# Substitutions in an antibody Fv directed at ribosomal protein uL29

The target is large ribosomal subunit protein uL29 from an unclassified member of the Microgenomates group.

Target sequence: MKRKDKIQIHTMNKTELASQIQAIGEQIKKMKMERYTKPAKNVHEITIAKRKYAIMKTVLSQKHQGESV

Starting Fv, with heavy (HC) and light (LC) chains each numbered sequentially: VH: EVQLVESGGGLVQPGGSLRLSCVASGLTSNVYAASWVRQAPGKGLEWVSAIRLFSGETYYSDSVKGRFTISRDSSMNTLYLQMDSLRVEDTAVYFCARMAYLLDPRTGSFNTAWHYWGQGTLVTVSS VL: QSVVTQPPSVSAAPGQKVTISCSGGSFDDERVSLSWYQQLPGTAPKLLIYDENNRPSGIPDRFSGSKSGTSATLDITGLQTGDEADYYCGTTDLITFTTVFGGGTKLTVL

Predicted complex (target, then binder):
Amino acid sequence: MKRKDKIQIHTMNKTELASQIQAIGEQIKKMKMERYTKPAKNVHEITIAKRKYAIMKTVLSQKHQGESV
Amino acid sequence: EVQLVESGGGLVQPGGSLRLSCVASGLTSNVYAASWVRQAPGKGLEWVSAIRLFSGETYYSDSVKGRFTISRDSSMNTLYLQMDSLRVEDTAVYFCARMAYLLDPRTGSFNTAWHYWGQGTLVTVSS
Amino acid sequence: QSVVTQPPSVSAAPGQKVTISCSGGSFDDERVSLSWYQQLPGTAPKLLIYDENNRPSGIPDRFSGSKSGTSATLDITGLQTGDEADYYCGTTDLITFTTVFGGGTKLTVL
């Protein structure tokens, strides 16, 4: 993942980050559906998107840990 | 499809006020920031202000800081620019723009540029 | 702060290639993103290139961007009369979204 993407993800507050996690999840679902009509095009792209989704969820979990007291 | 429509431009005297609006349709949750960009007649583009739509944090160019206020409604579909203490040099076409985390599946990059633009609304400040 | 500099004009014949240059001290900063915009006469700007060398959907591959150090270029090949426009490069701060545009380059297709 590019350093610019890391800067953006870590700058988001919890609300913004949660919203963008939902947006990338919807994009992954859309790419999976397009796979049935354009099968070879999206395999690498889905993997990249899933990795970003996982990283963003990890950062969101870290921000929640800072608030559970 | 995303469409942006500006309104509220007009003729105003120096020292006056105007409020610009930009109504968006077709926005998705991945649109996270908005801005105003202006262009004086025969001149280049100049960034004016931006807002993070979800947090409400605002940013201003030095040329408008303290005089202009960017805001949005609770739906985030309408963007506003309140312009106070207007000067002749504020005369320009004012464009609204939106930035999206439109994930590029091929490169893995987030889009970090002004993707969606309105057609602009003209503000003329003269006596 | 950082100034973004472009030539005021360039020209070339249909079918040829043109290169539009852009320079700025902030281009090496990882906190900023470099983009190119096309503005056809009487219209709003349109995003051509984002993050220095990526094309958004719908932009043909005859438009390409690159950056090295504090210099960036937009290359346009197979010039068409419809490419006659003003072209802006600019940087956007990833945190504040502060955007610094160049002065613009008018492309004339002769």

All structures and binding effects described here are computed predictions, not experimental observations.

## LC Ser33Gly

LC Ser33Gly seems, by prediction, to leave affinity intact. This CDR-L1 position only grazes target Lys4 with either residue, so the hydroxyl probably contributes little. The starting design remains the reference, the best design so far.

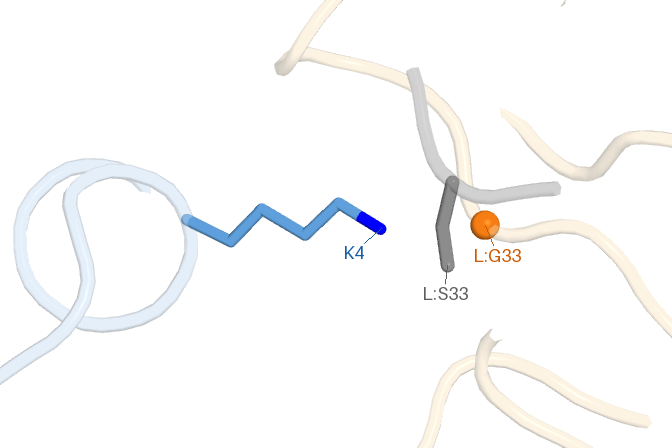
LC Ser33Gly beside target Lys4, with the old side chain in gray, the new in orange and target residues in blue. The close-ups each come from a single predicted structure, whose polar contacts are dashed; the discussion ignores those that don't recur across predictions.

## HC Arg106Tyr

For HC Arg106Tyr, the prediction is a probable wash. In CDR-H3, arginine brushes target Glu45 and Ile48, and tyrosine only Ile48. The charge forms no salt bridge, which may explain why it is dispensable. Arginine stays.

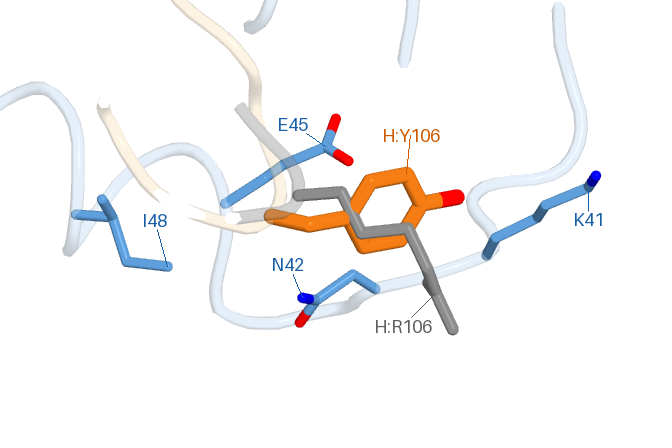
HC Arg106Tyr with target Lys41, Asn42, Glu45 and Ile48.

## HC Pro105Ala

The modeled complex suggests that HC Pro105Ala tightens binding. Proline in CDR-H3 rests against target Met31 and Glu45. Alanine instead meets target Gln27 and forms a backbone hydrogen bond to it, while HC Leu103 loses its packing there. Freeing the backbone from the proline ring may help the loop settle in this setting. The variant becomes the reference.

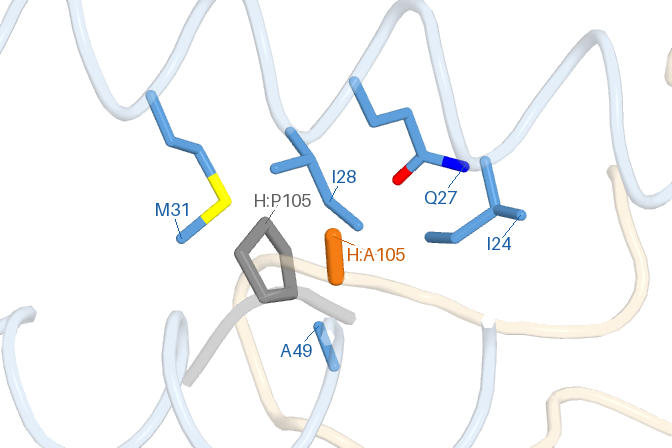
HC Pro105Ala, with the old binder overlaid on the new pose, near target Gln27 and Met31.

## HC Arg52His

HC Arg52His appears to diminish predicted affinity sharply and is rejected. The CDR-H2 arginine forms a salt bridge with target Glu16, whereas the histidine variant cannot be placed reliably. Histidine is shorter and mostly uncharged, so loss of the ion pair is a plausible cause.

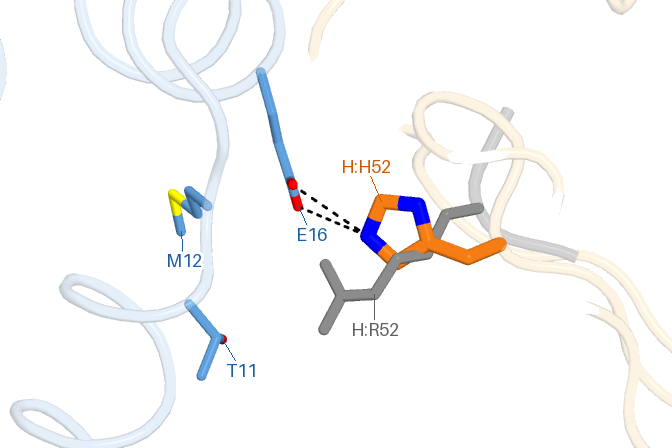
HC Arg52His with target Thr11, Met12 and Glu16.

## HC Thr112Ser

HC Thr112Ser is a probable impairment to predicted binding and is not kept. Threonine in CDR-H3 makes only glancing contact with target Gln8, while serine hydrogen-bonds to it. The contacts do not explain the decline.

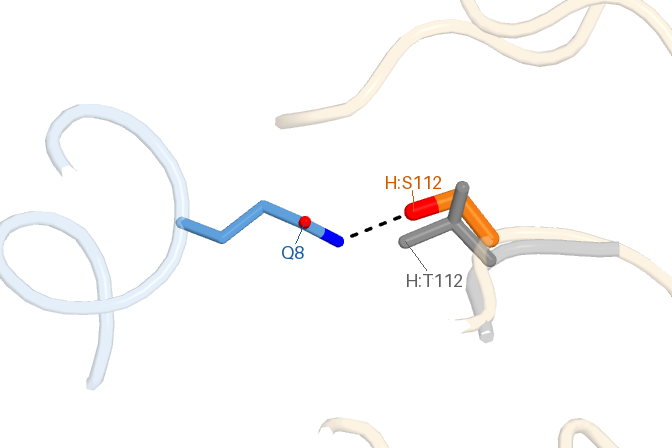
HC Thr112Ser beside target Gln8.

## HC Phe110Arg

The model suggests that HC Phe110Arg loosens binding. The CDR-H3 phenylalanine lies against target Asp5, Gln8 and Ile9. Arginine keeps Gln8, reaches Lys4 and forms a salt bridge with Asp5, but leaves Ile9 and brings its charge close to target Lys2. LC Asp51 loses its salt bridge to that lysine, while HC Leu103 picks up target Ile9 and Met56. Repulsion and lost aromatic packing probably outweigh the gains, and phenylalanine stays.

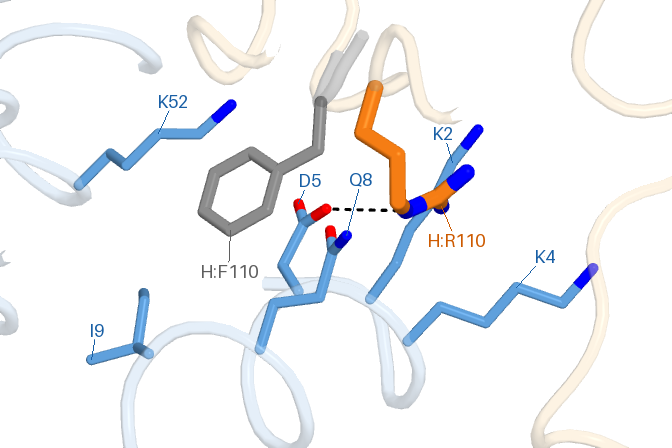
HC Phe110Arg among target Lys2, Lys4, Asp5, Gln8, Ile9 and Lys52.

## HC Ser109Thr

HC Ser109Thr seems to diminish modeled affinity and is dropped. Serine in CDR-H3 skims target Lys52, and threonine skims both Lys2 and Lys52. Such faint contacts offer no clear explanation.

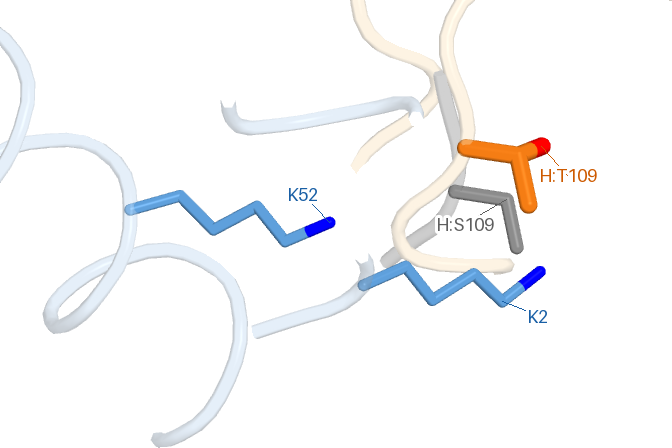
HC Ser109Thr with target Lys2 and Lys52.

## HC Ala105Lys

For HC Ala105Lys, the prediction is a probable impairment. Lysine gives up alanine's packing and backbone hydrogen bond with target Gln27, lying against Glu45 without a salt bridge. HC Phe110 gains a backbone hydrogen bond to target Asp5, but HC Leu103 loses target Lys52. A long, charged side chain may unsettle this loop, and alanine is retained.

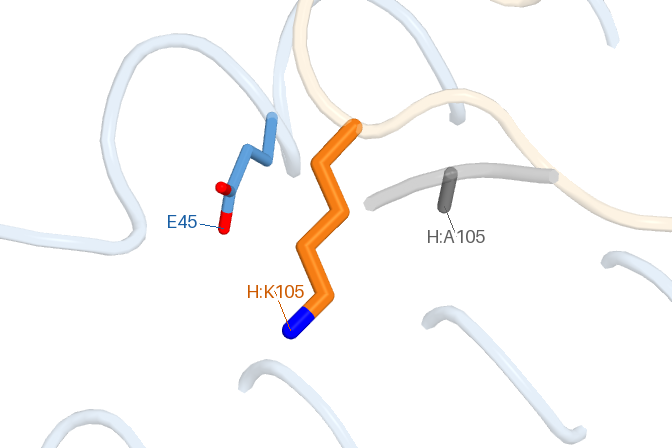
HC Ala105Lys near target Glu45, with the old binder overlaid on the new pose.

## HC Tyr32Trp + HC Leu102Asn

The modeled complex suggests that HC Tyr32Trp + HC Leu102Asn loosens binding. In CDR-H1, tyrosine contacts target Met12, Glu16 and Gln20, but tryptophan keeps only Gln20. In CDR-H3, leucine sits against target Gln8, Met12 and Gln20, with a backbone hydrogen bond to Gln20, whereas asparagine merely brushes Ile24, Gln27 and Lys52.

HC Leu103 also loses target Ile24 and Lys52, although HC Arg106 gains Glu45 and HC Phe110 gains Met12 and a backbone hydrogen bond to Asp5. Reduced nonpolar packing may be responsible, but neither substitution can be singled out. Both are discarded.

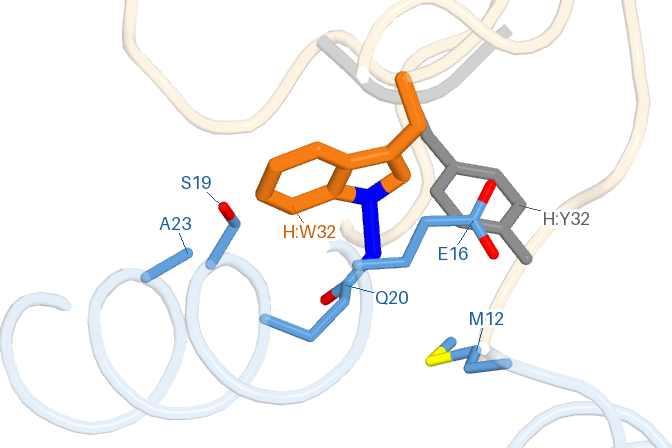
HC Tyr32Trp with target Met12, Glu16, Ser19, Gln20 and Ala23.

## LC Leu94Ser

LC Leu94Ser appears to diminish predicted affinity and is set aside. The CDR-L3 leucine nestles against target Lys4 and Gln8. Serine offers a backbone hydrogen bond to Gln8, and LC Ser33 now meets Lys4, but these apparently cannot replace leucine's nonpolar bulk.

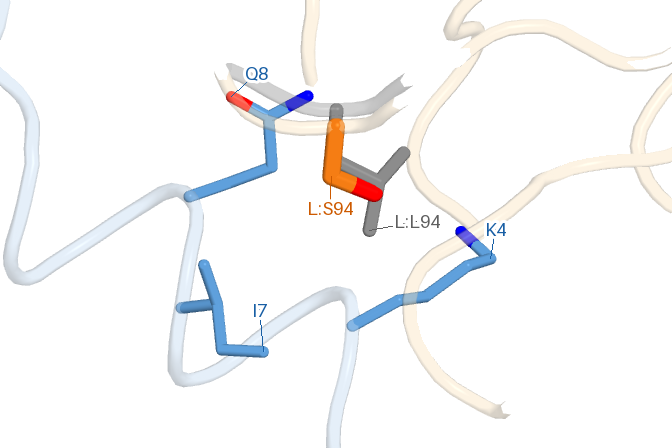
LC Leu94Ser with target Lys4, Ile7 and Gln8.

## HC Tyr101His

HC Tyr101His is a probable wash in the model. Tyrosine in CDR-H3 leans on target Gln27, and histidine on Ala23, one helical turn away. The exchange seems even, and the reference is unchanged.

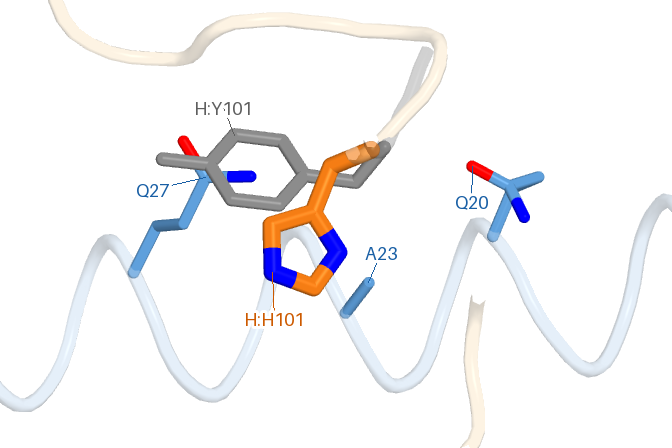
HC Tyr101His with target Gln20, Ala23 and Gln27.

## HC Ser29Arg + HC Tyr101Arg

The model suggests that HC Ser29Arg + HC Tyr101Arg tightens binding. The CDR-H1 serine grazes target Ser19, and its replacement finds no lasting partner. At HC 101, packing against target Gln27 fades to a light touch. Elsewhere, HC Leu103 gains target Ala49 and HC Phe54 loses target Thr15. These contacts do not clearly explain the gain, which cannot be assigned to either arginine. Both enter the reference.

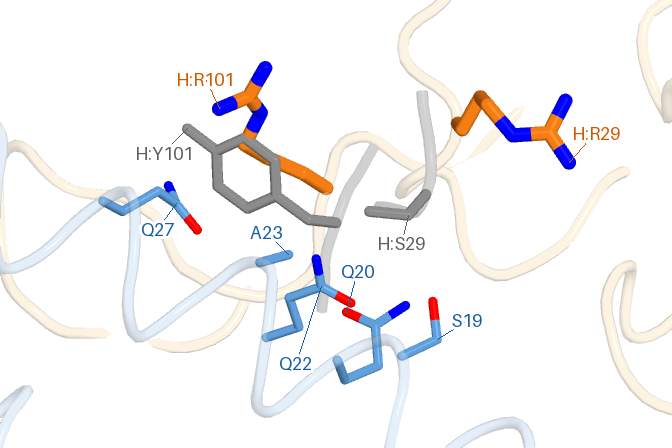
HC Ser29Arg + HC Tyr101Arg with target Ser19, Gln20, Gln22, Ala23 and Gln27.

## HC Tyr32Pro

HC Tyr32Pro seems to enhance predicted affinity and is carried forward. Tyrosine lies against target Met12 and Glu16, while proline only skims Glu16 and Gln20. Nearby, however, HC Asn30 gains a hydrogen bond to target Ser19. A compact, rigid residue may position CDR-H1 better than a large aromatic one.

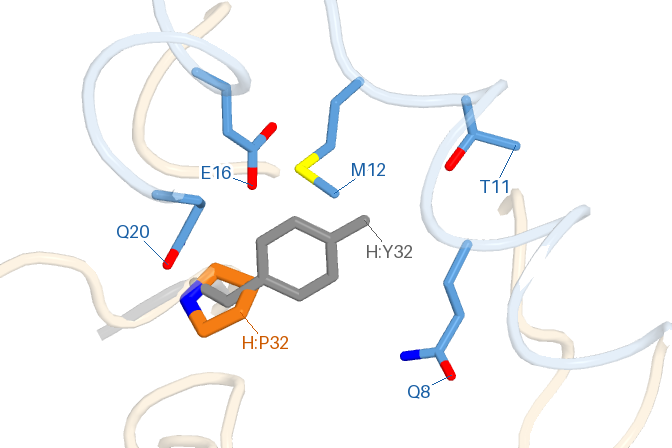
HC Tyr32Pro with target Gln8, Thr11, Met12, Glu16 and Gln20.

## LC Val32Tyr

For LC Val32Tyr, the prediction is a probable wash. Both residues hydrogen-bond to target Lys4 through the CDR-L1 backbone, so the side chain probably matters little. Valine stays.

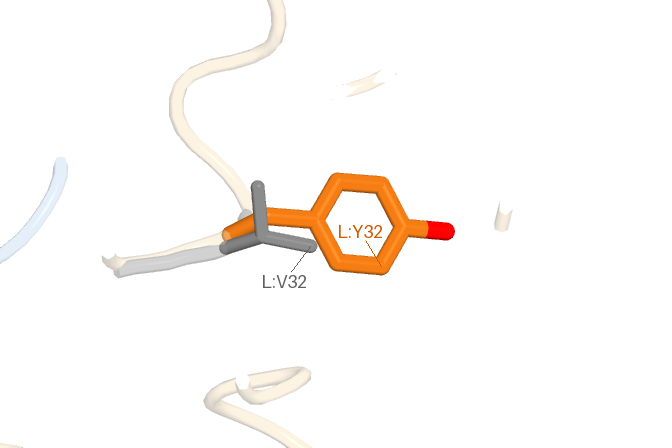
LC Val32Tyr, with no target residue close enough to be drawn.

## HC Ala105Pro

The modeled complex suggests that HC Ala105Pro does not appreciably change binding. Alanine now rests on target Met31, as does the restored proline. Its earlier advantage therefore seems to depend on context, perhaps on the Gln27 hydrogen bond that it no longer makes. Alanine remains in the reference.

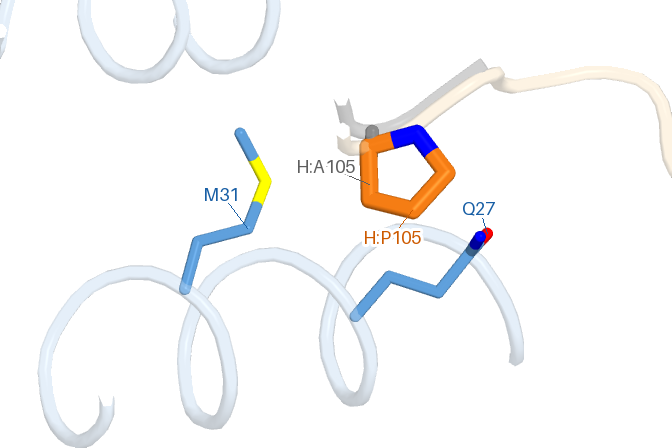
HC Ala105Pro with target Gln27 and Met31.

## HC Asn30Leu + HC Leu103Ile

HC Asn30Leu + HC Leu103Ile appears to diminish predicted affinity greatly. In CDR-H1, leucine preserves the backbone hydrogen bond to target Gln20 and contact with Ala23, but cannot make asparagine's hydrogen bond to Ser19. In CDR-H3, isoleucine keeps target Ile24 but loses Ala49 and Gln27, including the backbone hydrogen bond to Gln27.

HC Arg101 gains a hydrogen bond to target Gln27, HC Ala105 shifts from Met31 to Gln27, and HC Arg52 loses a hydrogen bond to Thr11. The missing polar group, branching nearer the backbone, or both could be responsible. Neither substitution is kept.

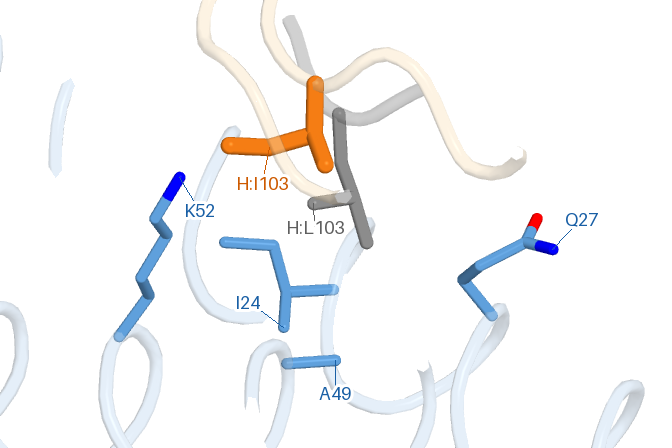
HC Leu103Ile with target Ile24, Gln27, Ala49 and Lys52.

## LC Glu52Met

LC Glu52Met is a probable wash for predicted binding. The CDR-L2 glutamate forms a salt bridge with target Lys4, while methionine makes no persistent contact. LC Asp51 also pairs with that lysine, which may make the glutamate redundant. The reference stands.

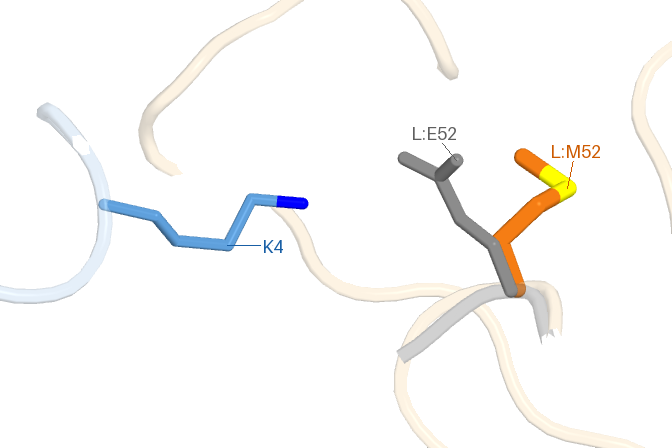
LC Glu52Met beside target Lys4.

## The best design and what the target favors

The best design carries HC Ser29Arg + HC Tyr32Pro + HC Tyr101Arg + HC Pro105Ala. It is predicted to bind far better than the starting Fv, with a confidently modeled interface.

Final sequence: VH: EVQLVESGGGLVQPGGSLRLSCVASGLTRNVPAASWVRQAPGKGLEWVSAIRLFSGETYYSDSVKGRFTISRDSSMNTLYLQMDSLRVEDTAVYFCARMARLLDARTGSFNTAWHYWGQGTLVTVSS VL: QSVVTQPPSVSAAPGQKVTISCSGGSFDDERVSLSWYQQLPGTAPKLLIYDENNRPSGIPDRFSGSKSGTSATLDITGLQTGDEADYYCGTTDLITFTTVFGGGTKLTVL

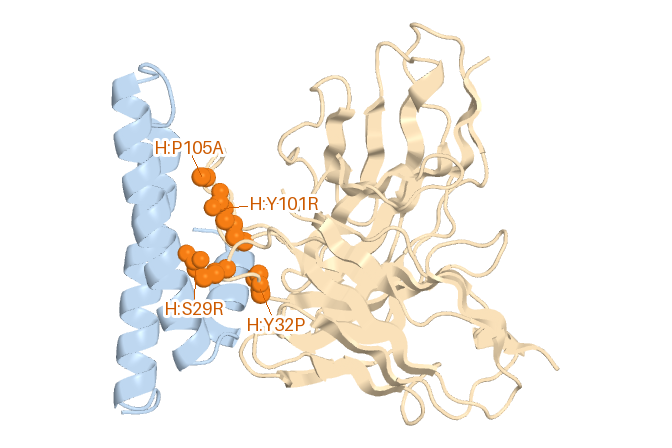
The final complex, with the target in pale blue, the binder in pale orange and side chains that differ from the start as orange spheres.

The predictions favor a long, positive side chain at HC 52 opposite target Glu16. They also favor nonpolar bulk, with phenylalanine at HC 110 over target Gln8 and Ile9, and leucine at LC 94 against Lys4 and Gln8. The target's basic N-terminus is met by LC Glu30, Asp51 and Glu52, of which the last appears dispensable.

Evidence from paired substitutions supports keeping HC Leu102 at target Met12 and Gln20, HC Leu103 at Ile24, Gln27 and Ala49, and HC Asn30 at Ser19. It also supports arginines at HC 29 and 101 taken together. Compact residues suit HC 32 (proline) and HC 105 (alanine or proline), while LC 32, LC 33 and HC 106 tolerate the changes tried.

The models disfavor positive charge near target Lys2, histidine at HC 52, lysine at HC 105, and even the conservative changes tried at HC 109 and 112. They also caution against trading well-seated nonpolar side chains for an isolated hydrogen bond or salt bridge.